# Side-chain chemistry of a nanobody against ribosomal protein bS18-alanine N-acetyltransferase

This site on [ribosomal protein bS18]-alanine N-acetyltransferase mixes acidic, basic and hydrophobic side chains across helices, strands and loops. A binder must cover the nonpolar surface while compensating the polar groups it strips of water. The structures and binding outcomes described here are computed predictions, with no affinity measurements behind them.

Target sequence: MTGDDVPAVMELERALFPEDAWSENMLREELGARGRSYVVAETGDALVGYAGLRSVPPEGDVQTMAVARPVWGRGIGRALLAELLDRADRDGVTHMFLEVRDDNPRAQDLYARFGFRQIGVRRGYYKGADAIVMRRVATAGPESGEAEERA

Starting nanobody (VHH): EVQLVESGGGLVQPGRSLTLSCAASGFTVSDYSMGWYRQAPGKQRELVALISGDITRYADSVKGRFTISRDNAKNSIYLQMNSLRPEDTALYYCAKGPPVGYLTGRPSKRYWGQGTQVTVSS

Computed backbone of the complex, before any changes:
């Protein structure tokens, strides 16, 4: 994602979150902030999704991820998440975190397929909903040897 | 403007069935995570069932007895309630959650209908 993408991202943001959209200034600050990596998904000339990673190795967070209505169910969310995880791996992130609404089973299922597991709940984090805190631990590397021996 | 109108509640005997309907206006139901919640007197509102895209989820207390469904042509969701029990007595609410494309990142308001009363009694 570059500054040239911001107008199209803001159109999608306002369409998806009519009461809760980030401001354009918030998004531009995120693009310029250290440890941030924002990506877009396009079909033809149309921007159809975006996602943001905050990387503070060895930890990272999925900051945002959203997909436009015309492409729901086409694996765009999966592709965006795979790209964020690939960038996180290159940054040396071994522990990835996110918060997902308790009333969003589709997003919860997506994250579970990528190895995210629930580690907690933040009650009332969302307006009228709880946040499920999920964590993914990279499966490759020397620090996982003890867990493999006990499995 | 977002509106949710529940119907189909009533008084029924234990073991019987009911179907609740929620007609939506101001948005397309298939674009959002939708749900049924219930509140018994003196209790907190609790989740009954969710539908988001082709994914469904149920509270353990109703799994196998209740089925949520969606009819896009009527812009409506339904709750089929079988084998009703006295503990299912509650005010049942339809709720509009986040867009299906919303995966993470920010607070989003949940919208509620007025509710429809279900009473299970002899």
């Amino acid at each position: 994602m570059t500054g040239d993408d911001v107008p199209a991202v803001m159109e999608l943001e306002r369409a998806l979150f009519p009461e809760d959209a980030w401001s354009e200034n918030m998004l531009r600050e995120e693009l310029g902030a250290r440890g941030r990596s924002y990506v877009v998904a396009e079909t033809g000339d149309a921007l159809v999704g975006y996602a943001g990673l905050r990387s503070v190795p060895p930890e990272g967070d999925v900051q945002t991820m959203a997909v436009a209505r015309p492409v729901w169910g086409r694996g765009i969310g999966r592709a965006l998440l795979a790209e964020l995880l690939d960038r996180a791996d290159r940054d040396g992130v071994t522990h990835m975190f996110l918060e997902v609404r308790d009333d969003n089973p589709r997003a919860q299922d997506l994250y579970a397929r990528f190895g995210f597991r629930q580690i907690g709940v933040r009650r009332g984090y969302y307006k009228g909903a709880d946040a499920i805190v999920m964590r993914r631990v990279a499966t490759a590397g020397p620090e996982s040897g003890e867990a493999e021996e006990r499995a | 403007e977002v509106q949710l109108v529940e119907s189909g509640g009533g008084l029924v005997q234990p073991g019987r069935s009911l179907t609740l309907s929620c007609a939506a206006s101001g948005f397309t139901v298939s674009d959002y995570s939708m749900g049924w919640y219930r509140q018994a007197p003196g209790k907190q509102r609790e989740l009954v069932a969710l539908i988001s895209g082709d994914i469904t989820r149920y509270a353990d207390s109703v799994k196998g007895r209740f089925t949520i469904s969606r009819d896009n042509a009527k812009n409506s969701i339904y709750l089929q309630m079988n084998s009703l029990r006295p503990e299912d007595t509650a005010l049942y609410y339809c709720a509009k959650g986040p867009p299906v494309g919303y995966l993470t990142g920010r607070p989003s308001k949940r919208y509620w209908g007025q509710g429809t009363q279900v009473t299970v009694s002899s």

Numbering is sequential along each chain and follows no antibody scheme. Every swap is made in the binder's running best, initially the starting design.

## 1. Leu50→Arg

Leu50 lies in CDR2, and its partners are unknown because the starting design cannot be placed reliably on the target. Predicted binding is weaker with arginine. The variant's placement is also uncertain, so no contact explains the loss.

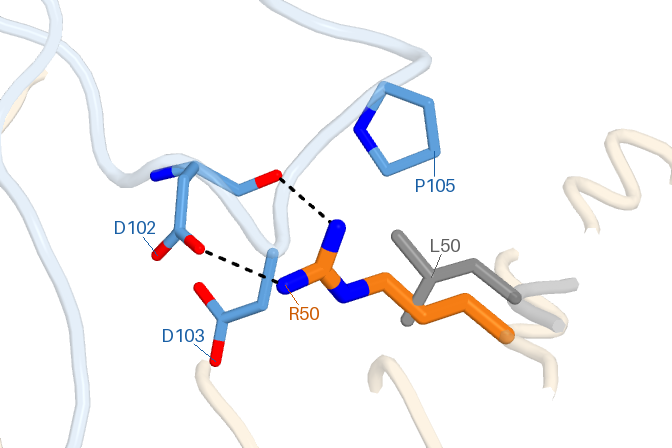
Leu50→Arg is shown with the old side chain in gray, the new one in orange, and target Asp102, Asp103 and Pro105 in blue. Dashes in these pictures mark polar contacts in a single prediction; the text counts only contacts that most of the models share.

## 2. Arg110→His

Arg110, in CDR3, likewise has no assignable partners yet. Histidine weakens predicted binding. It is shorter and mostly neutral, but without a dependable complex neither property can be linked to the result.

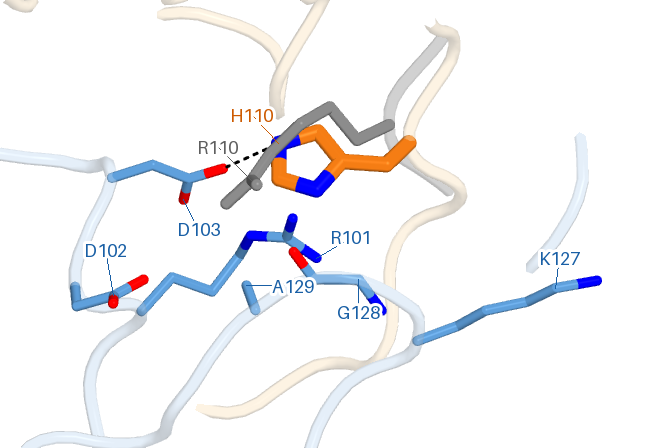
Arg110→His is shown near target Arg101, Asp102, Asp103 and Gly128.

## 3. Asp54→Ala

This swap removes a CDR2 carboxylate whose contacts are unknown. Predicted binding is essentially unchanged, and aspartate stays. The binder's position remains unresolved, though the charge appears to matter little in this background.

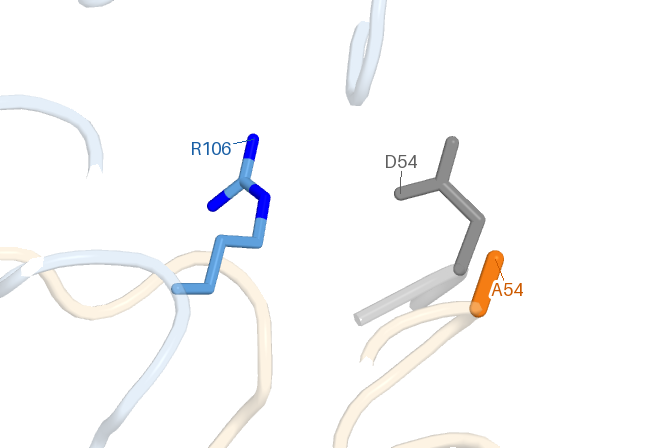
Asp54→Ala is shown with target Arg106.

## 4. Arg110→Asp

The charge at CDR3 position 110, still without defined partners, is reversed. The variant is predicted to bind more weakly and yields no trustworthy complex. Taken with histidine, this suggests a role for arginine's charge or reach.

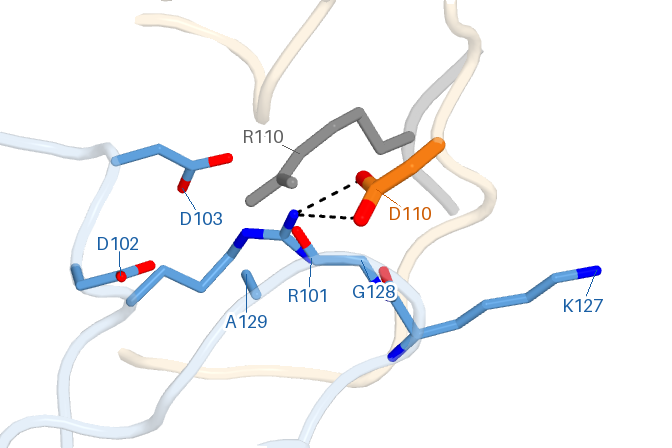
Arg110→Asp appears beside target Arg101, Asp102, Asp103 and Lys127.

## 5. Gly101→Ile/Tyr102→Val/Arg110→Tyr

These CDR3 residues, all with undetermined contacts, change together. Predicted binding weakens, leaving the starting design as the running best. The model offers no reliable geometry, and the loss cannot be assigned to any single swap.

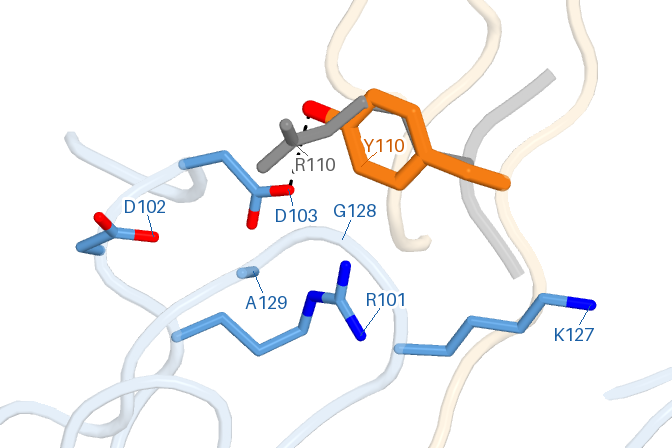
The Arg110→Tyr swap is shown with target Arg101, Asp102, Asp103 and Ala129.

## 6. Ser33→Asn

Ser33 in CDR1, also without known partners, trades its hydroxyl for an amide. Predicted binding is stronger, and this variant becomes the running best. The complex can now be interpreted, with Asn33 resting against target Asp103 and Asn104. The longer polar side chain may fit this loop better, although no hydrogen bond is evident.

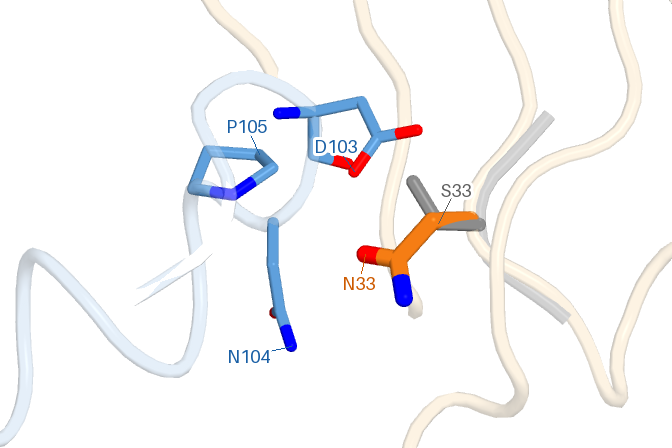
Ser33→Asn is shown beside target Asp103, Asn104 and Pro105.

## 7. Val100→Gly

Val100 in CDR3 lies against target Trp72. Removing its side chain weakens predicted binding. Gly100 loses the tryptophan contact and hydrogen-bonds through its backbone to target Arg106. In this background, that bond may not repay the lost packing and added flexibility.

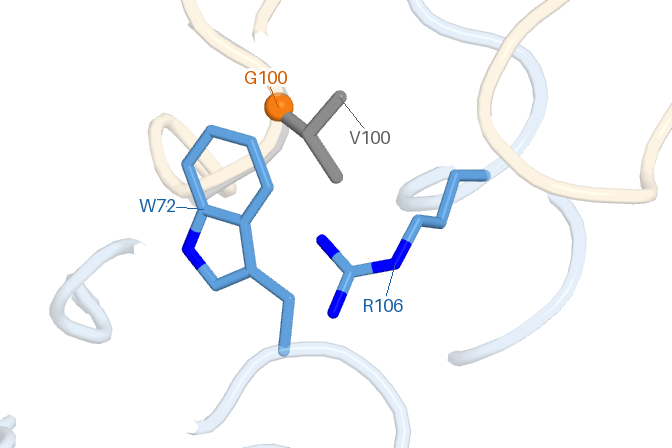
Val100→Gly appears with target Trp72 and Arg106.

## 8. Asp31→Thr

Asp31 in CDR1 touches target Arg69 and Trp72 and forms a salt bridge with the arginine. Predicted binding holds level, so the swap is not kept. Threonine retains the packing without the ion pair, suggesting that the charge adds little net benefit.

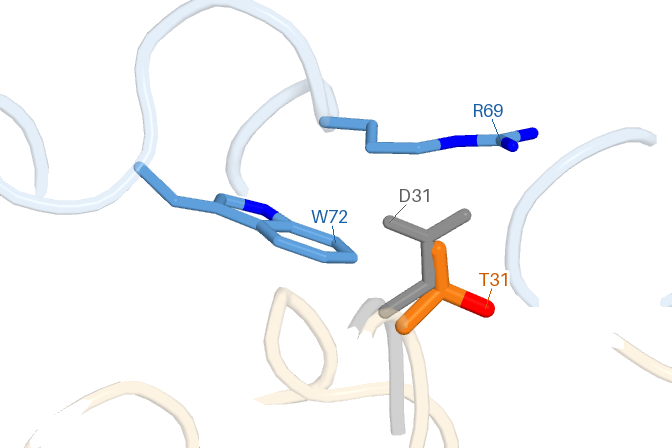
Asp31→Thr is shown with target Arg69 and Trp72.

## 9. Thr104→Val

Thr104 in CDR3 contacts target Thr64 and Met65 and hydrogen-bonds to the methionine's backbone. Valine makes no appreciable difference to predicted binding, and threonine remains. The similarly shaped side chain loses the hydrogen bond but also reaches target Val62, perhaps an even trade.

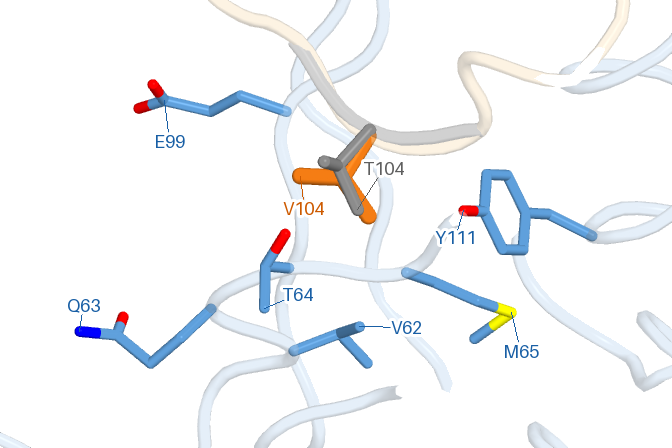
Thr104→Val is shown among target Val62, Thr64, Met65 and Glu99.

## 10. Pro107→Glu

Pro107 in CDR3 sits against target Tyr126. Predicted binding is about the same with glutamate, which is not carried forward. Glu107 keeps that contact and hydrogen-bonds to the backbone of target Lys127. Elsewhere, binder Pro98 meets target Asp103, and the backbone of binder Arg106 bonds to target Arg101. Losing proline's rigidity may offset these gains.

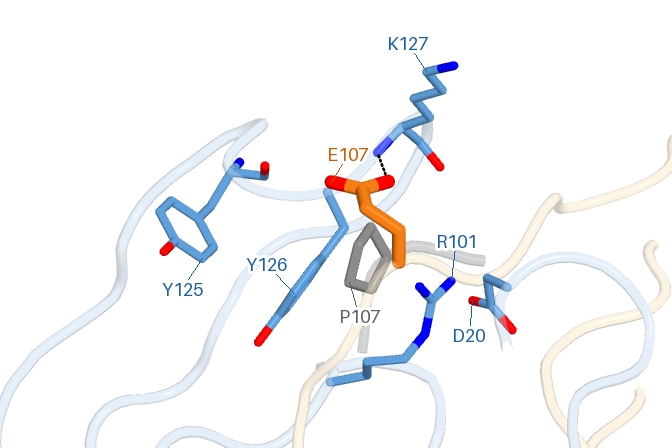
Pro107→Glu appears near target Asp20, Arg101, Tyr126 and Lys127.

## 11. Tyr102→Ile/Thr104→Val/Ser108→Gly

In CDR3, Tyr102 touches target Phe17 and Arg101, while Thr104 engages target Thr64 and Met65. The backbones of binder Tyr102 and Ser108 bond to target Asn104 and Arg101, respectively. Predicted binding scarcely moves, and the running best stands.

Ile102 contacts target Leu16 and Phe17, and Val104 again exchanges a hydrogen bond for contact with target Val62. The backbone bonds from binder positions 102 and 108 survive, which may explain the tolerance.

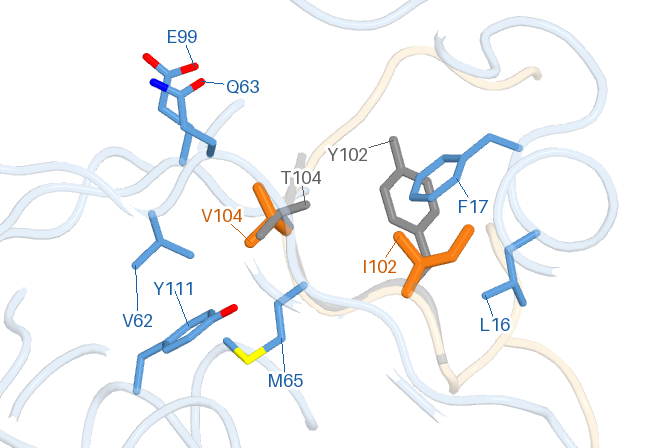
Thr104→Val and Tyr102→Ile are shown with target Leu16, Phe17, Val62 and Met65.

## 12. Ser30→Trp

Ser30 in CDR1 only grazes target Trp72. Tryptophan leaves predicted binding much as it was and is not retained. Its ring finds no lasting partner, so the position is probably peripheral.

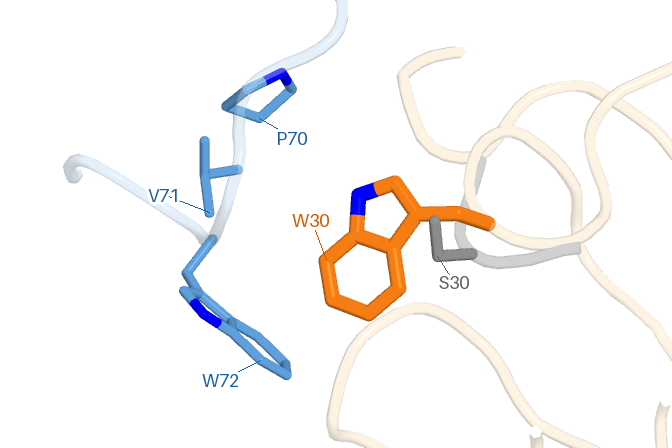
Ser30→Trp appears with target Pro70, Val71 and Trp72.

## 13. Arg110→Tyr

In the running best, CDR3 Arg110 forms salt bridges with target Asp102 and Asp103, despite the nearby positive charge of target Arg101. It also lies against target Asp103 and Ala129 and bonds to the backbone of target Gly128. Predicted binding is far weaker with tyrosine, and the binder can no longer be placed reliably. Every replacement tried here removes the positive charge, suggesting that pairing with the acidic loop anchors the binder.

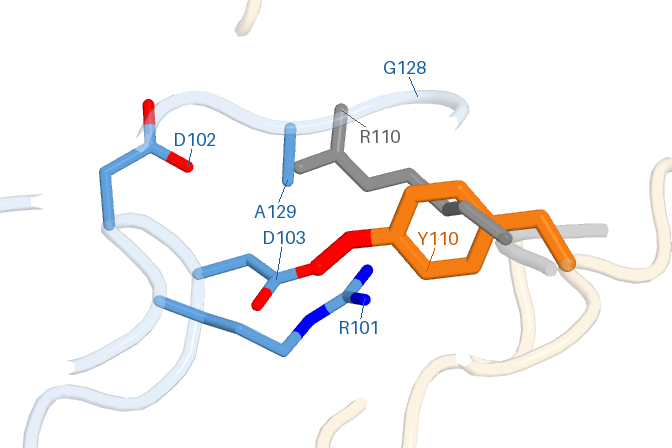
Arg110→Tyr is shown among target Arg101, Asp102, Asp103, Gly128 and Ala129.

## 14. Asp31→Thr/Val100→Gly/Tyr102→Glu

CDR1 Asp31 pairs with target Arg69 and, like CDR3 Val100, touches target Trp72. Binder Tyr102 contacts target Phe17, Arg101 and Asn104. Together the swaps strengthen predicted binding, and all enter the running best.

Thr31 rests on target Arg69, while Gly100 merely brushes target Trp72 and Arg106. Glu102 keeps the contact with target Phe17 and the backbone bond to target Asn104. Elsewhere, binder Pro98 meets target Asp103, binder Thr104 pairs backbone to backbone with target Met65, and binder Arg106 bonds to the backbone of target Asp20.

CDR3 may be settling differently. Alone, Asp31→Thr is neutral and Val100→Gly unfavorable, but Tyr102→Glu is never isolated, so the gain belongs to the combination.

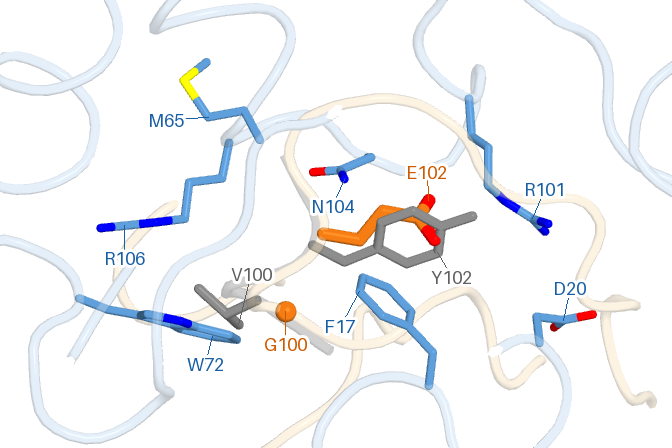
Tyr102→Glu and Val100→Gly are shown with target Phe17, Trp72, Arg101, Asn104 and Arg106.

## 15. Leu103→Ile

Leu103 in CDR3 nestles among target Met65, Val67 and Ala107, its backbone bonding to target Met65 and Tyr111. Its isomer gives weaker predicted binding. Ile103 keeps the backbone bonds but packs against target Met65, Leu110 and Tyr111. Binder Ser108 also trades a hydrogen bond to target Arg101 for one to target Asp20. Branching nearer the backbone probably fits this hydrophobic patch less well and shifts the loop.

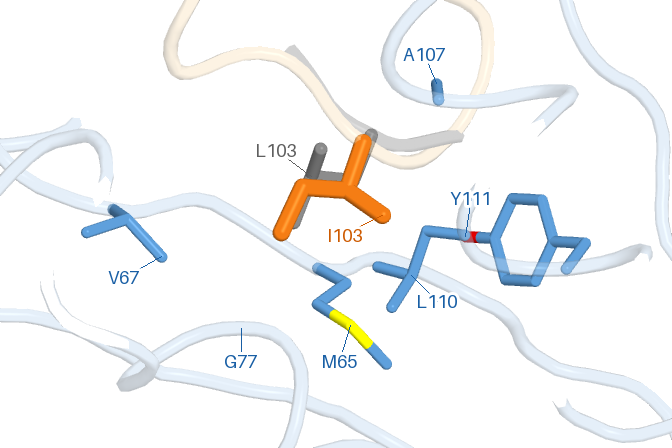
Leu103→Ile appears among target Met65, Val67, Ala107, Leu110 and Tyr111.

## 16. Thr104→Lys

CDR3 Thr104 now touches target Val62 and Thr64 and bonds to the backbone of target Met65 through both hydroxyl and backbone. Predicted binding is stronger with lysine, making this the running best.

Lys104 forms a salt bridge with target Glu99 and hydrogen-bonds to the backbone of target Val62, while its own backbone bonds to target Met65 and Tyr111. Binder Pro99 and Arg106 lose contact with target Leu16 and Trp22, respectively. Since valine brings no gain in an earlier background, lysine's likely advantage is a long chain that packs along the strand and delivers a charge to the glutamate.

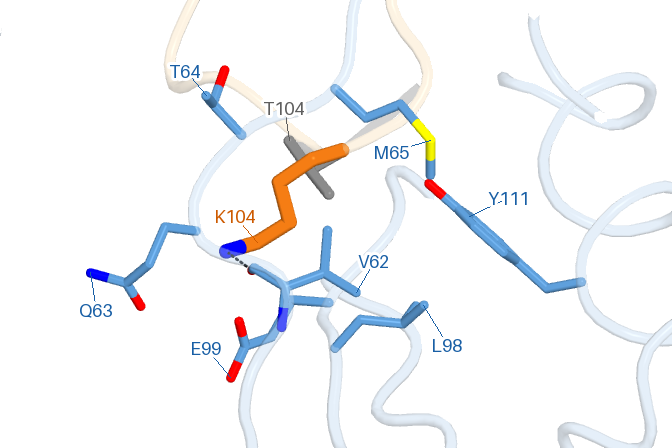
Thr104→Lys is shown with target Val62, Thr64, Met65, Glu99 and Tyr111.

## 17. Leu50→Val

Leu50 in CDR2 lies against target Asp103 and Pro105. Predicted binding is far weaker with valine, so leucine stays. Val50 touches the same residues, and binder Arg57 gains contact with target Gln108, so the contacts do not explain the loss. With arginine also unfavorable, the position may need leucine's particular size and nonpolar shape.

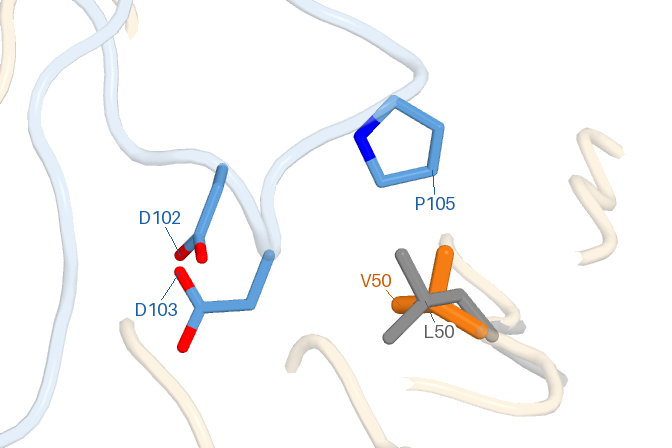
Leu50→Val is shown beside target Asp102, Asp103 and Pro105.

## The final design and the target's preferences

The overall best is variant 16, carrying Asp31→Thr/Ser33→Asn/Val100→Gly/Tyr102→Glu/Thr104→Lys. Its predicted binding is far stronger than the starting design's, although the modelled interface is only moderately certain.

Final sequence: EVQLVESGGGLVQPGRSLTLSCAASGFTVSTYNMGWYRQAPGKQRELVALISGDITRYADSVKGRFTISRDNAKNSIYLQMNSLRPEDTALYYCAKGPPGGELKGRPSKRYWGQGTQVTVSS

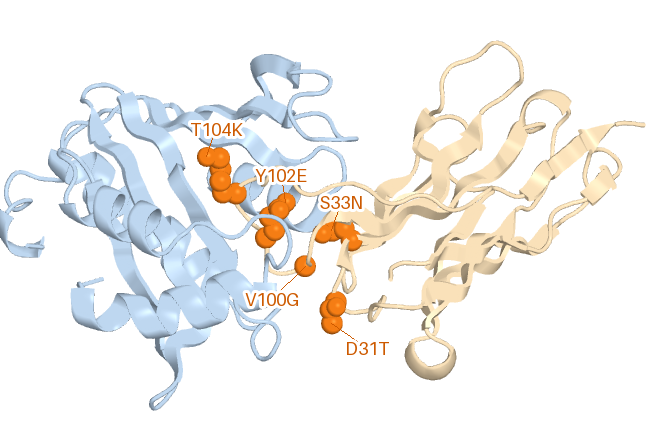
The final complex is shown with the target pale blue, the binder pale orange, and side chains that differ from the start as orange spheres.

The predictions favor a CDR3 whose backbone at positions 101 and 103–105 hydrogen-bonds to the target's strands at Val67, Met65 and Glu99. Within that loop, they favor leucine at 103 for the hydrophobic patch, lysine at 104 for target Glu99, and arginine at 110 for target Asp102 and Asp103. Outside it, binder Asn33 and Leu50 supply an amide and a nonpolar side chain against target residues 103–105.

Binder positions 30, 31, 54 and 107 tolerate the swaps tried, while binder Gly100 and Glu102 are supported only together with Thr31. The changes to avoid, on these predictions, are removing the positive charge at binder position 110, moving the branch point at 103, shortening or charging Leu50, and introducing Gly100 alone.